# Mutations in a minibinder against a gastropod fatty-acid binding domain

The target was a lipocalin/cytosolic fatty-acid binding domain-containing protein from Gastropoda, possibly a single domain of it. The site comprised a helical stretch and neighbouring loops, mixing hydrophobic and polar side chains.

Target sequence: MSNGDQFLGHWKLASSENWDEYMKAAGVGLVTRKVANQLTSYEDWKREGDQWTLHISSTFKSKIVTFKMGEEFDEDTMDGRKVKSLVTLEGDKMVHKQKPTKEGELDSTVTREILDDGRLLVTFVAENKGLTAKRYFTSHKP

Starting 69-residue minibinder: SEYEDEAVIALFIAAAKARDAELFKEYIEENARYLKRRGLLKILRAFVRQFYREDHAELLRMIDEVEAQ

Co-folded model of the target and the binder:
């Protein structure tokens, strides 16, 4: 079992698969999707003891998520949903479940893993829509 | 409308990708009232910061002036 230290650091989005469809399923409007498709995104991960901090950012929007593994917390997602979130370490993967608080909204699982080539893969599964998107990040020097 | 918003934003995307700051300025001037009314200025700031790194201060001041009107 890894302790998750492989995820720490600074990451820059390099490419995406099916991201427009995932955003659309999440209720993101056309203009915002068009904007998001043109902008670079970053993930910055740190930990202090058992408290994890994720900073997701672009020139359009940024968000900080703070949590402890295995403890449910309230999250406002980047795409505008209010969810009950739970993050766990499962083998070499970080699994972030986002349960909707409103009927019909996206029920998502966001899984992170480090690929053999050192990239961070973030996989978004819309459980109630049968959609999968992938975003690939490279290590980034701030 | 949303598709009018998309059409207007497409102008700025094209200018930004071409690194044509003068065209970007012209589009702000031509569309200032629409951009403010539709709440699109935050998007323009994002494009300026992304694509015009070395020249962004003047463009950001111009957007601030439109917002203040």

All structures and outcomes here are a model's predictions, unverified by experiment.

Initially, binder helix 1 lay against target Leu30, Lys34 and Gln38, while helix 3 covered target Val35 and the loop residues Leu39, Thr40, Thr59 and Phe60. Each mutant was compared with its parent, the best design up to that point.

## 1. Leucine in place of Ala46

Leucine in place of Ala46 greatly reduced predicted binding. In helix 3, alanine had rested against target Thr59 and Phe60, its backbone hydrogen-bonded to Thr59. The mutant could not be placed reliably, suggesting that this close approach left no room for leucine.

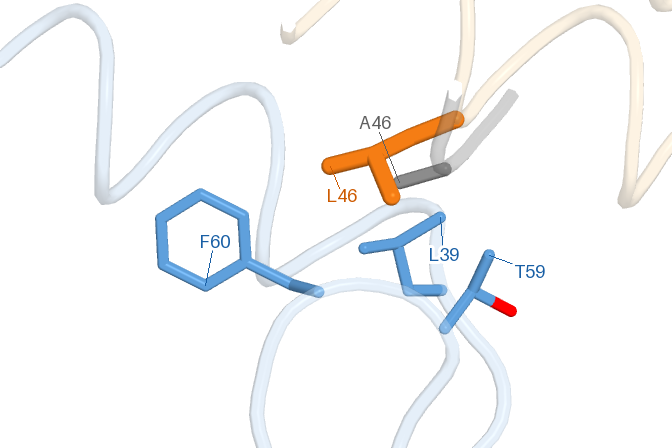
Leucine (orange) in place of Ala46 (gray), with target Leu39, Thr59 and Phe60 in blue. These views use one predicted model apiece and draw its polar contacts as dashes; only those that persist from model to model count as bonds in the text.

## 2. Phenylalanine in place of Gln50

Phenylalanine in place of Gln50 was predicted to be strongly deleterious. This helix 3 glutamine had touched target Leu39 and hydrogen-bonded to the backbone and side chain of Thr40. No convincing binding mode remained, perhaps because the ring was bulky and could not supply those bonds.

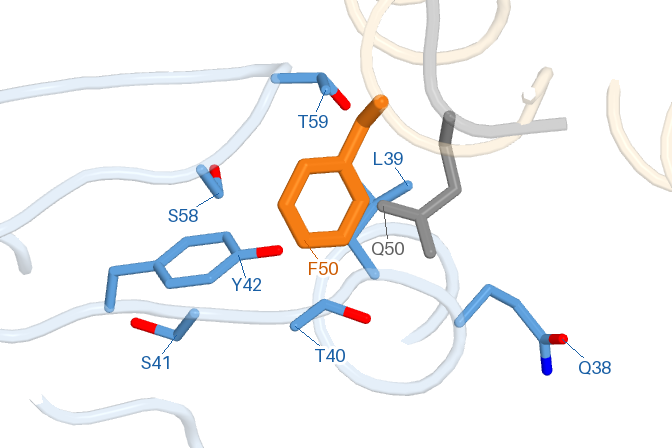
Phenylalanine in place of Gln50, overlaid on the parent's pose, with target residues including Gln38, Leu39, Thr40 and Thr59.

## 3. Threonine in place of Gln50

With threonine in place of Gln50, a much weaker binder was expected. Its placement on the target was again uncertain. Threonine is polar but probably too short to reach target Thr40, so excess bulk alone would not explain this position's sensitivity.

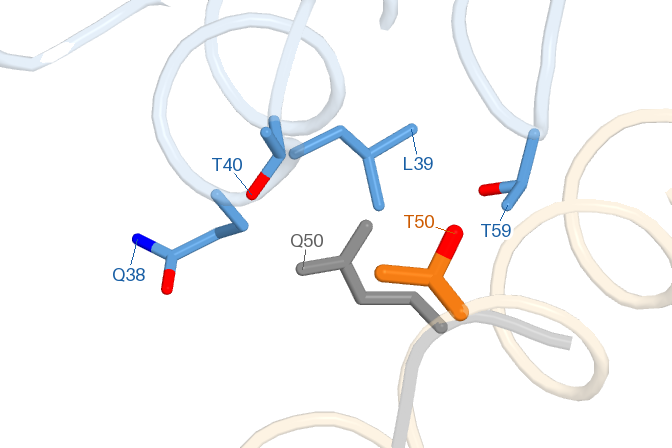
Threonine in place of Gln50, superimposed on the parent's pose beside target Gln38, Leu39, Thr40 and Thr59.

## 4. Aspartate in place of Ala10

Aspartate in place of Ala10 improved predicted binding, and this mutant became the parent. Where the helix 1 alanine had only grazed target Lys34, aspartate lay against it and formed a salt bridge. Binder Lys17 also gained a hydrogen bond to target Gln38. Pairing the lysine's positive charge was the likely benefit.

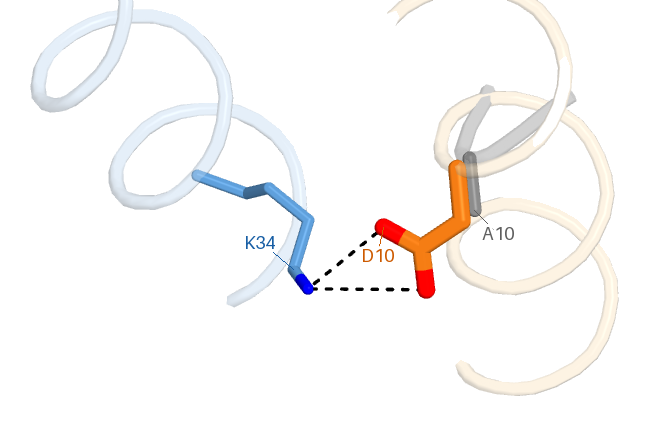
Aspartate in place of Ala10, beside target Lys34.

## 5. Arginine in place of Lys42

Arginine in place of Lys42 left predicted binding essentially unchanged, so lysine stayed. Both reached from helix 3 to target Phe60, and arginine added a hydrogen bond to its backbone. That bond may have done little more than replace one with water.

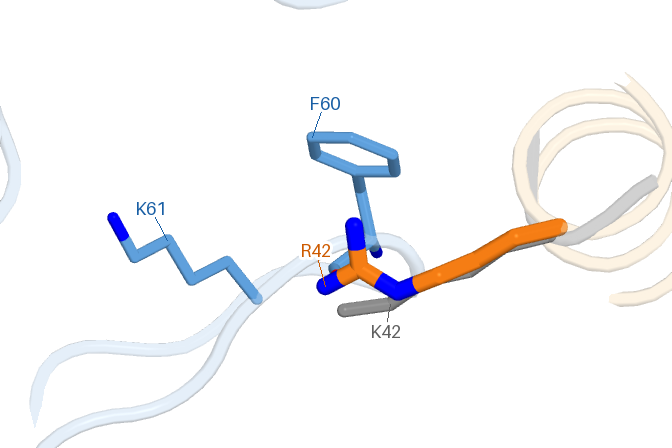
Arginine in place of Lys42, with target Phe60 and Lys61.

## 6. Glutamine in place of Lys17

Glutamine in place of Lys17 was predicted to be neutral and was not retained. Either side chain hydrogen-bonded from helix 1 to target Gln38, suggesting that this contact did not require a positive charge.

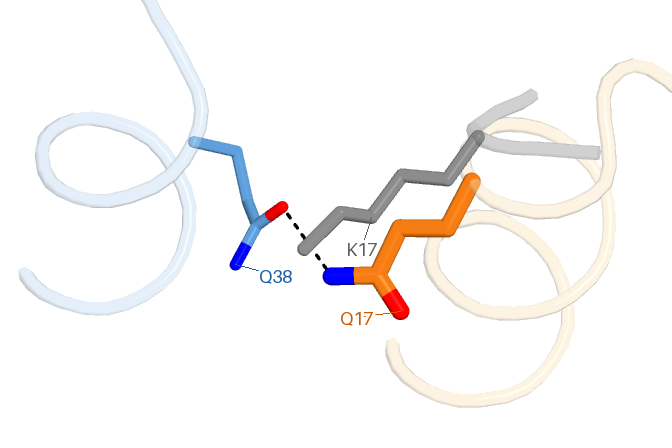
Glutamine in place of Lys17, next to target Gln38.

## 7. Tyrosine in place of Ile43

Tyrosine in place of Ile43 had a large positive predicted effect and was carried forward. Isoleucine, in helix 3, had contacted target Val35 and Phe60. Tyrosine kept those contacts, extended to Val31 and Thr32, and hydrogen-bonded to Thr32. Its ring plausibly covered this mostly hydrophobic patch better while bringing a hydroxyl to a polar partner. Meanwhile, binder Gln50 gained contact with target Thr59 but lost its bond to the Thr40 side chain.

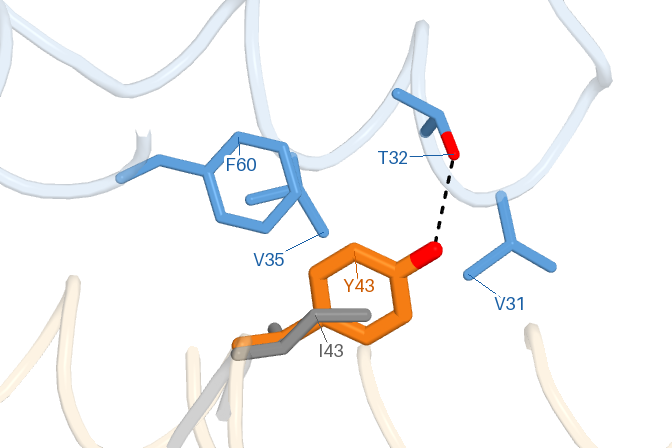
Tyrosine in place of Ile43, among target Val31, Thr32, Val35 and Phe60.

## 8. Leucine in place of Tyr43

Predicted binding was sharply reduced with leucine in place of Tyr43. Leucine touched the same target residues but could not hydrogen-bond to Thr32. Binder Gln50 regained its bond to the target's Thr40 side chain, while losing contact with Thr59 and a bond it had made in the parent to the Gln38 backbone. Reaching the patch was apparently insufficient without the hydroxyl, the ring or both.

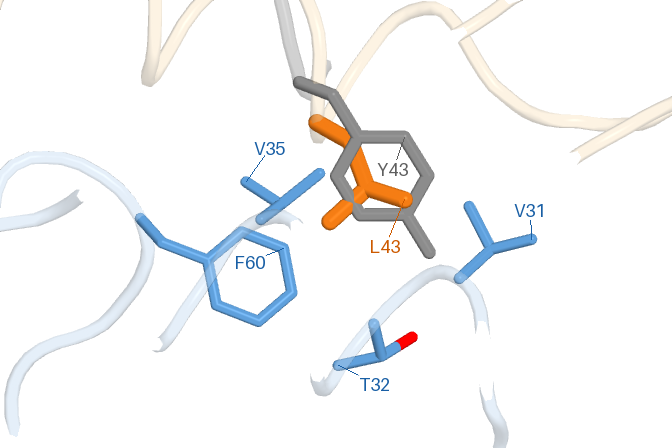
Leucine in place of Tyr43, with target Val31, Thr32, Val35 and Phe60.

## 9. Alanine in place of Glu6

Alanine in place of Glu6 was expected to give a stronger binder, which became the parent. This helix 1 position still contacted target Leu30 and Lys34, but its salt bridge to Lys34 was gone. The contacts did not explain the gain. Possibly binder Asp10 already satisfied that lysine, making another nearby carboxylate a liability.

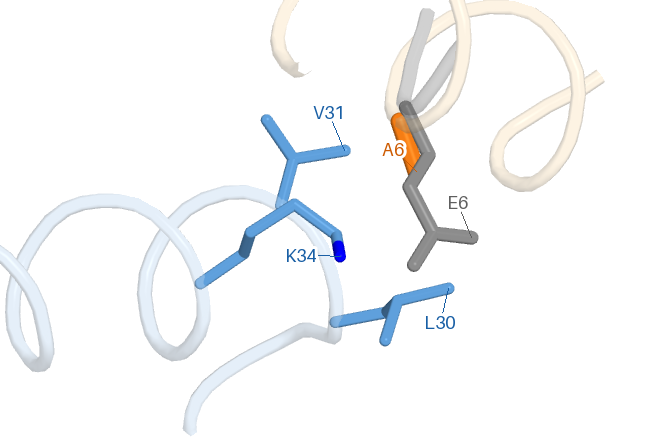
Alanine in place of Glu6, near target Leu30, Val31 and Lys34.

## 10. Lysine in place of Leu11

Lysine in place of Leu11 was predicted to be neutral, and the parent stood. Although in helix 1, neither residue made lasting contact with the target, which probably explained why the added charge mattered little.

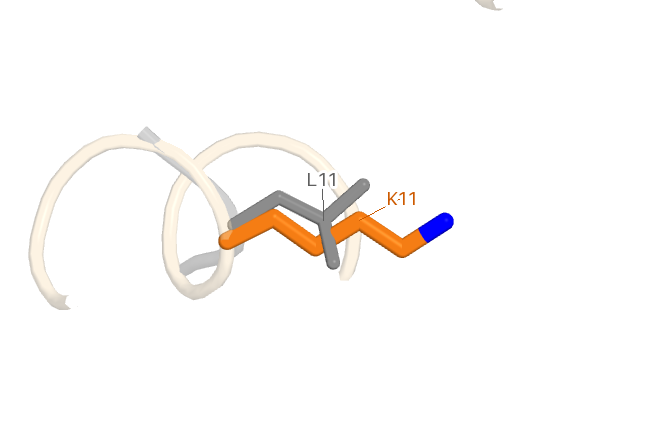
Lysine in place of Leu11, with no target residue near enough to show.

## 11. Arginine in place of Glu29

With arginine in place of Glu29, predicted binding was about the same, and glutamate was kept. The mutation reversed a charge in helix 2, where neither side chain consistently engaged the target.

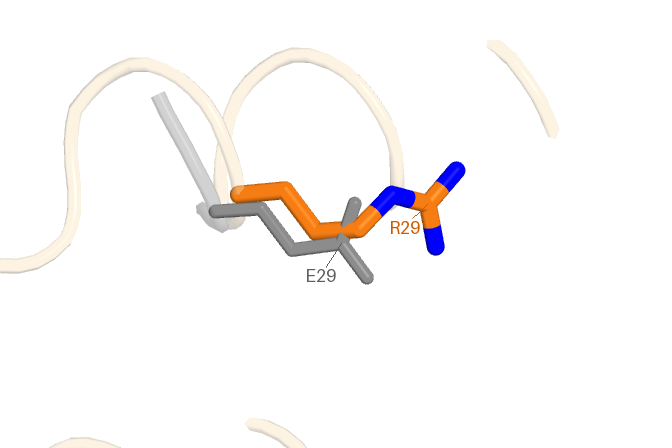
Arginine in place of Glu29, with no target residue in range.

## 12. Threonine in place of Ile13

The predicted effect of threonine in place of Ile13 was negative. Isoleucine had spanned target Lys34 and Gln38 from helix 1, whereas threonine reached only Gln38. Binder Asp10 also lost its packing against Lys34, and binder Gln50 exchanged its bond to the target's Gln38 backbone for one to the Thr40 side chain. The larger hydrophobe probably supported the lysine's aliphatic stem better.

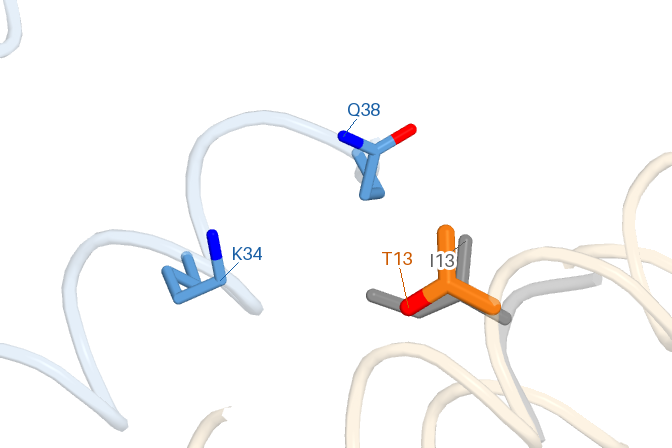
Threonine in place of Ile13, beside target Lys34 and Gln38.

## 13. Methionine in place of Phe47

Methionine in place of Phe47 left predicted binding roughly unchanged and was not adopted. The helix 3 ring had lain against target Val35 and Leu39, while methionine only brushed Val35. Among other shifts, binder Ile9 met target Val31 and binder Phe51 met target Gln38, which may have compensated.

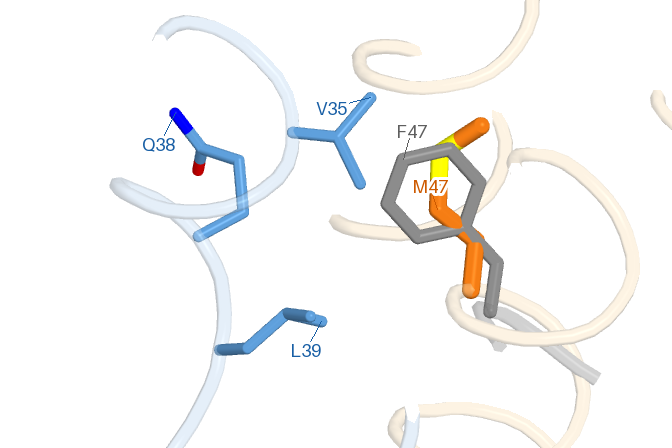
Methionine in place of Phe47, with target Val35, Gln38 and Leu39.

## 14. Glycine in place of Ala16

Glycine in place of Ala16 was predicted to be deleterious. Neither residue stayed in contact with the target, but glycine's flexibility may have destabilized helix 1. Elsewhere, binder Ile9 gained contact with target Lys34, and binder Gln50 traded its interactions with target Gln38 and Thr59 for a bond to the Thr40 side chain.

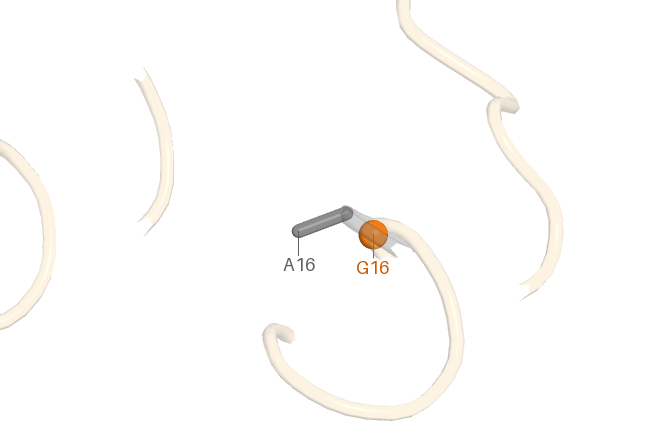
Glycine in place of Ala16, with no target residue close enough to draw.

## 15. Asparagine in place of Tyr43

Asparagine in place of Tyr43 was expected to make a far weaker binder. It retained contact only with target Val35, losing Val31, Phe60 and Thr32, including the hydrogen bond. Together with the isoleucine and leucine variants, this suggested that the position needed both a large hydrophobic surface and a polar tip.

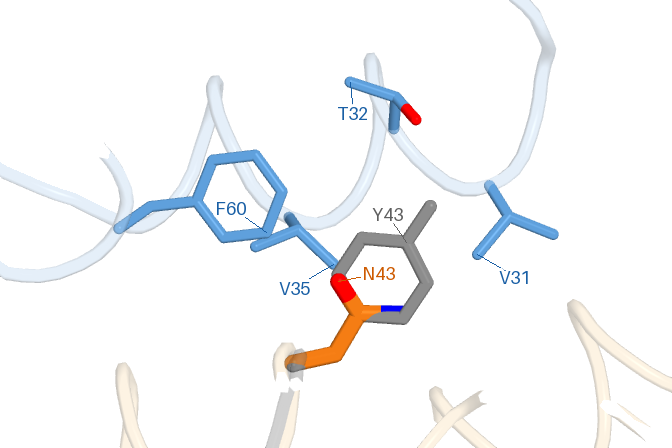
Asparagine in place of Tyr43, shown with target Val31, Thr32, Val35 and Phe60.

## 16. Arginine in place of Lys42

In the current parent, arginine in place of Lys42 was again predicted to be neutral and was not kept. It leaned on target Phe60 as lysine had, this time without the backbone bond. Either long side chain seemed adequate beside that ring.

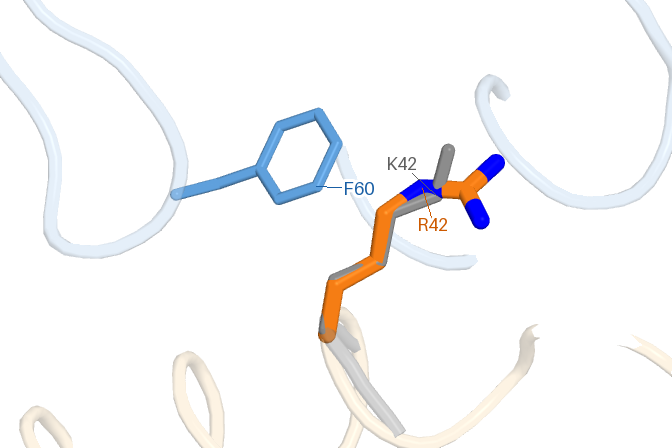
Arginine in place of Lys42, next to target Phe60.

## 17. Isoleucine in place of Gln50

Isoleucine in place of Gln50 had a strongly negative predicted effect. It still contacted target Leu39 and Thr59 but lost the hydrogen bonds to the Gln38 and Thr40 backbones. Other binder residues loosened too: Ile13 left target Lys34, Tyr43 lost its packing against target Thr32, and Ala46 lost its backbone bond to target Thr59. Glutamine's amide therefore appeared to help position the wider interface.

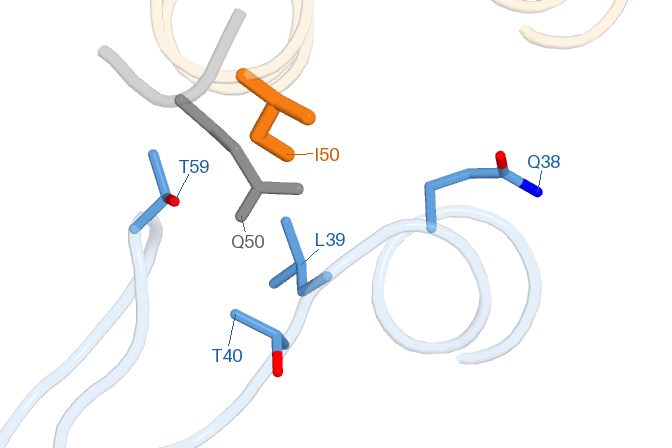
Isoleucine in place of Gln50, with target Gln38, Leu39, Thr40 and Thr59.

## The best design and what the target favored

The best design was mutant 9, with alanine in place of Glu6, aspartate in place of Ala10 and tyrosine in place of Ile43. Its interface was confidently modelled, and its predicted binding was greatly improved over the start.

Final sequence: SEYEDAAVIDLFIAAAKARDAELFKEYIEENARYLKRRGLLKYLRAFVRQFYREDHAELLRMIDEVEAQ

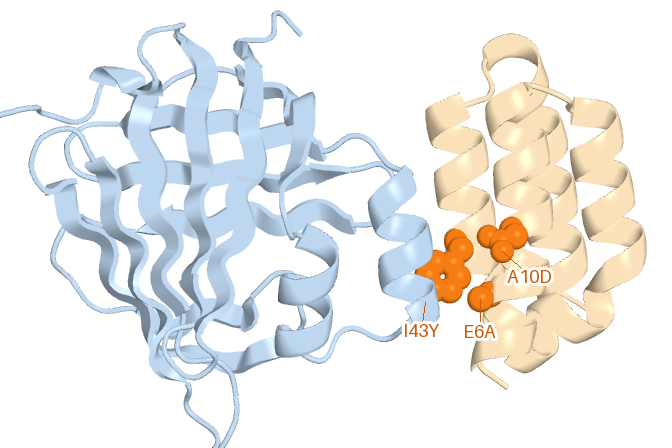
The final complex, with the target pale blue, the binder pale orange and side chains differing from the start as orange spheres.

On binder helix 3, the predictions favored tyrosine at 43, covering target Val31, Val35 and Phe60 and bonding to Thr32; a small alanine at 46, against target Thr59 and Phe60; and glutamine at 50, bonding to the target backbone. On helix 1, they favored surrounding target Lys34 with alanine at 6, an acidic aspartate at 10 and a hydrophobic isoleucine at 13.

The predictions tolerated another polar residue at binder position 17, another basic one at 42, methionine at 47, and charge changes away from the interface. They disfavored extra bulk at 46, smaller residues at 43, loss of the amide at 50, threonine at 13, glycine at 16, and glutamate at 6 alongside Asp10.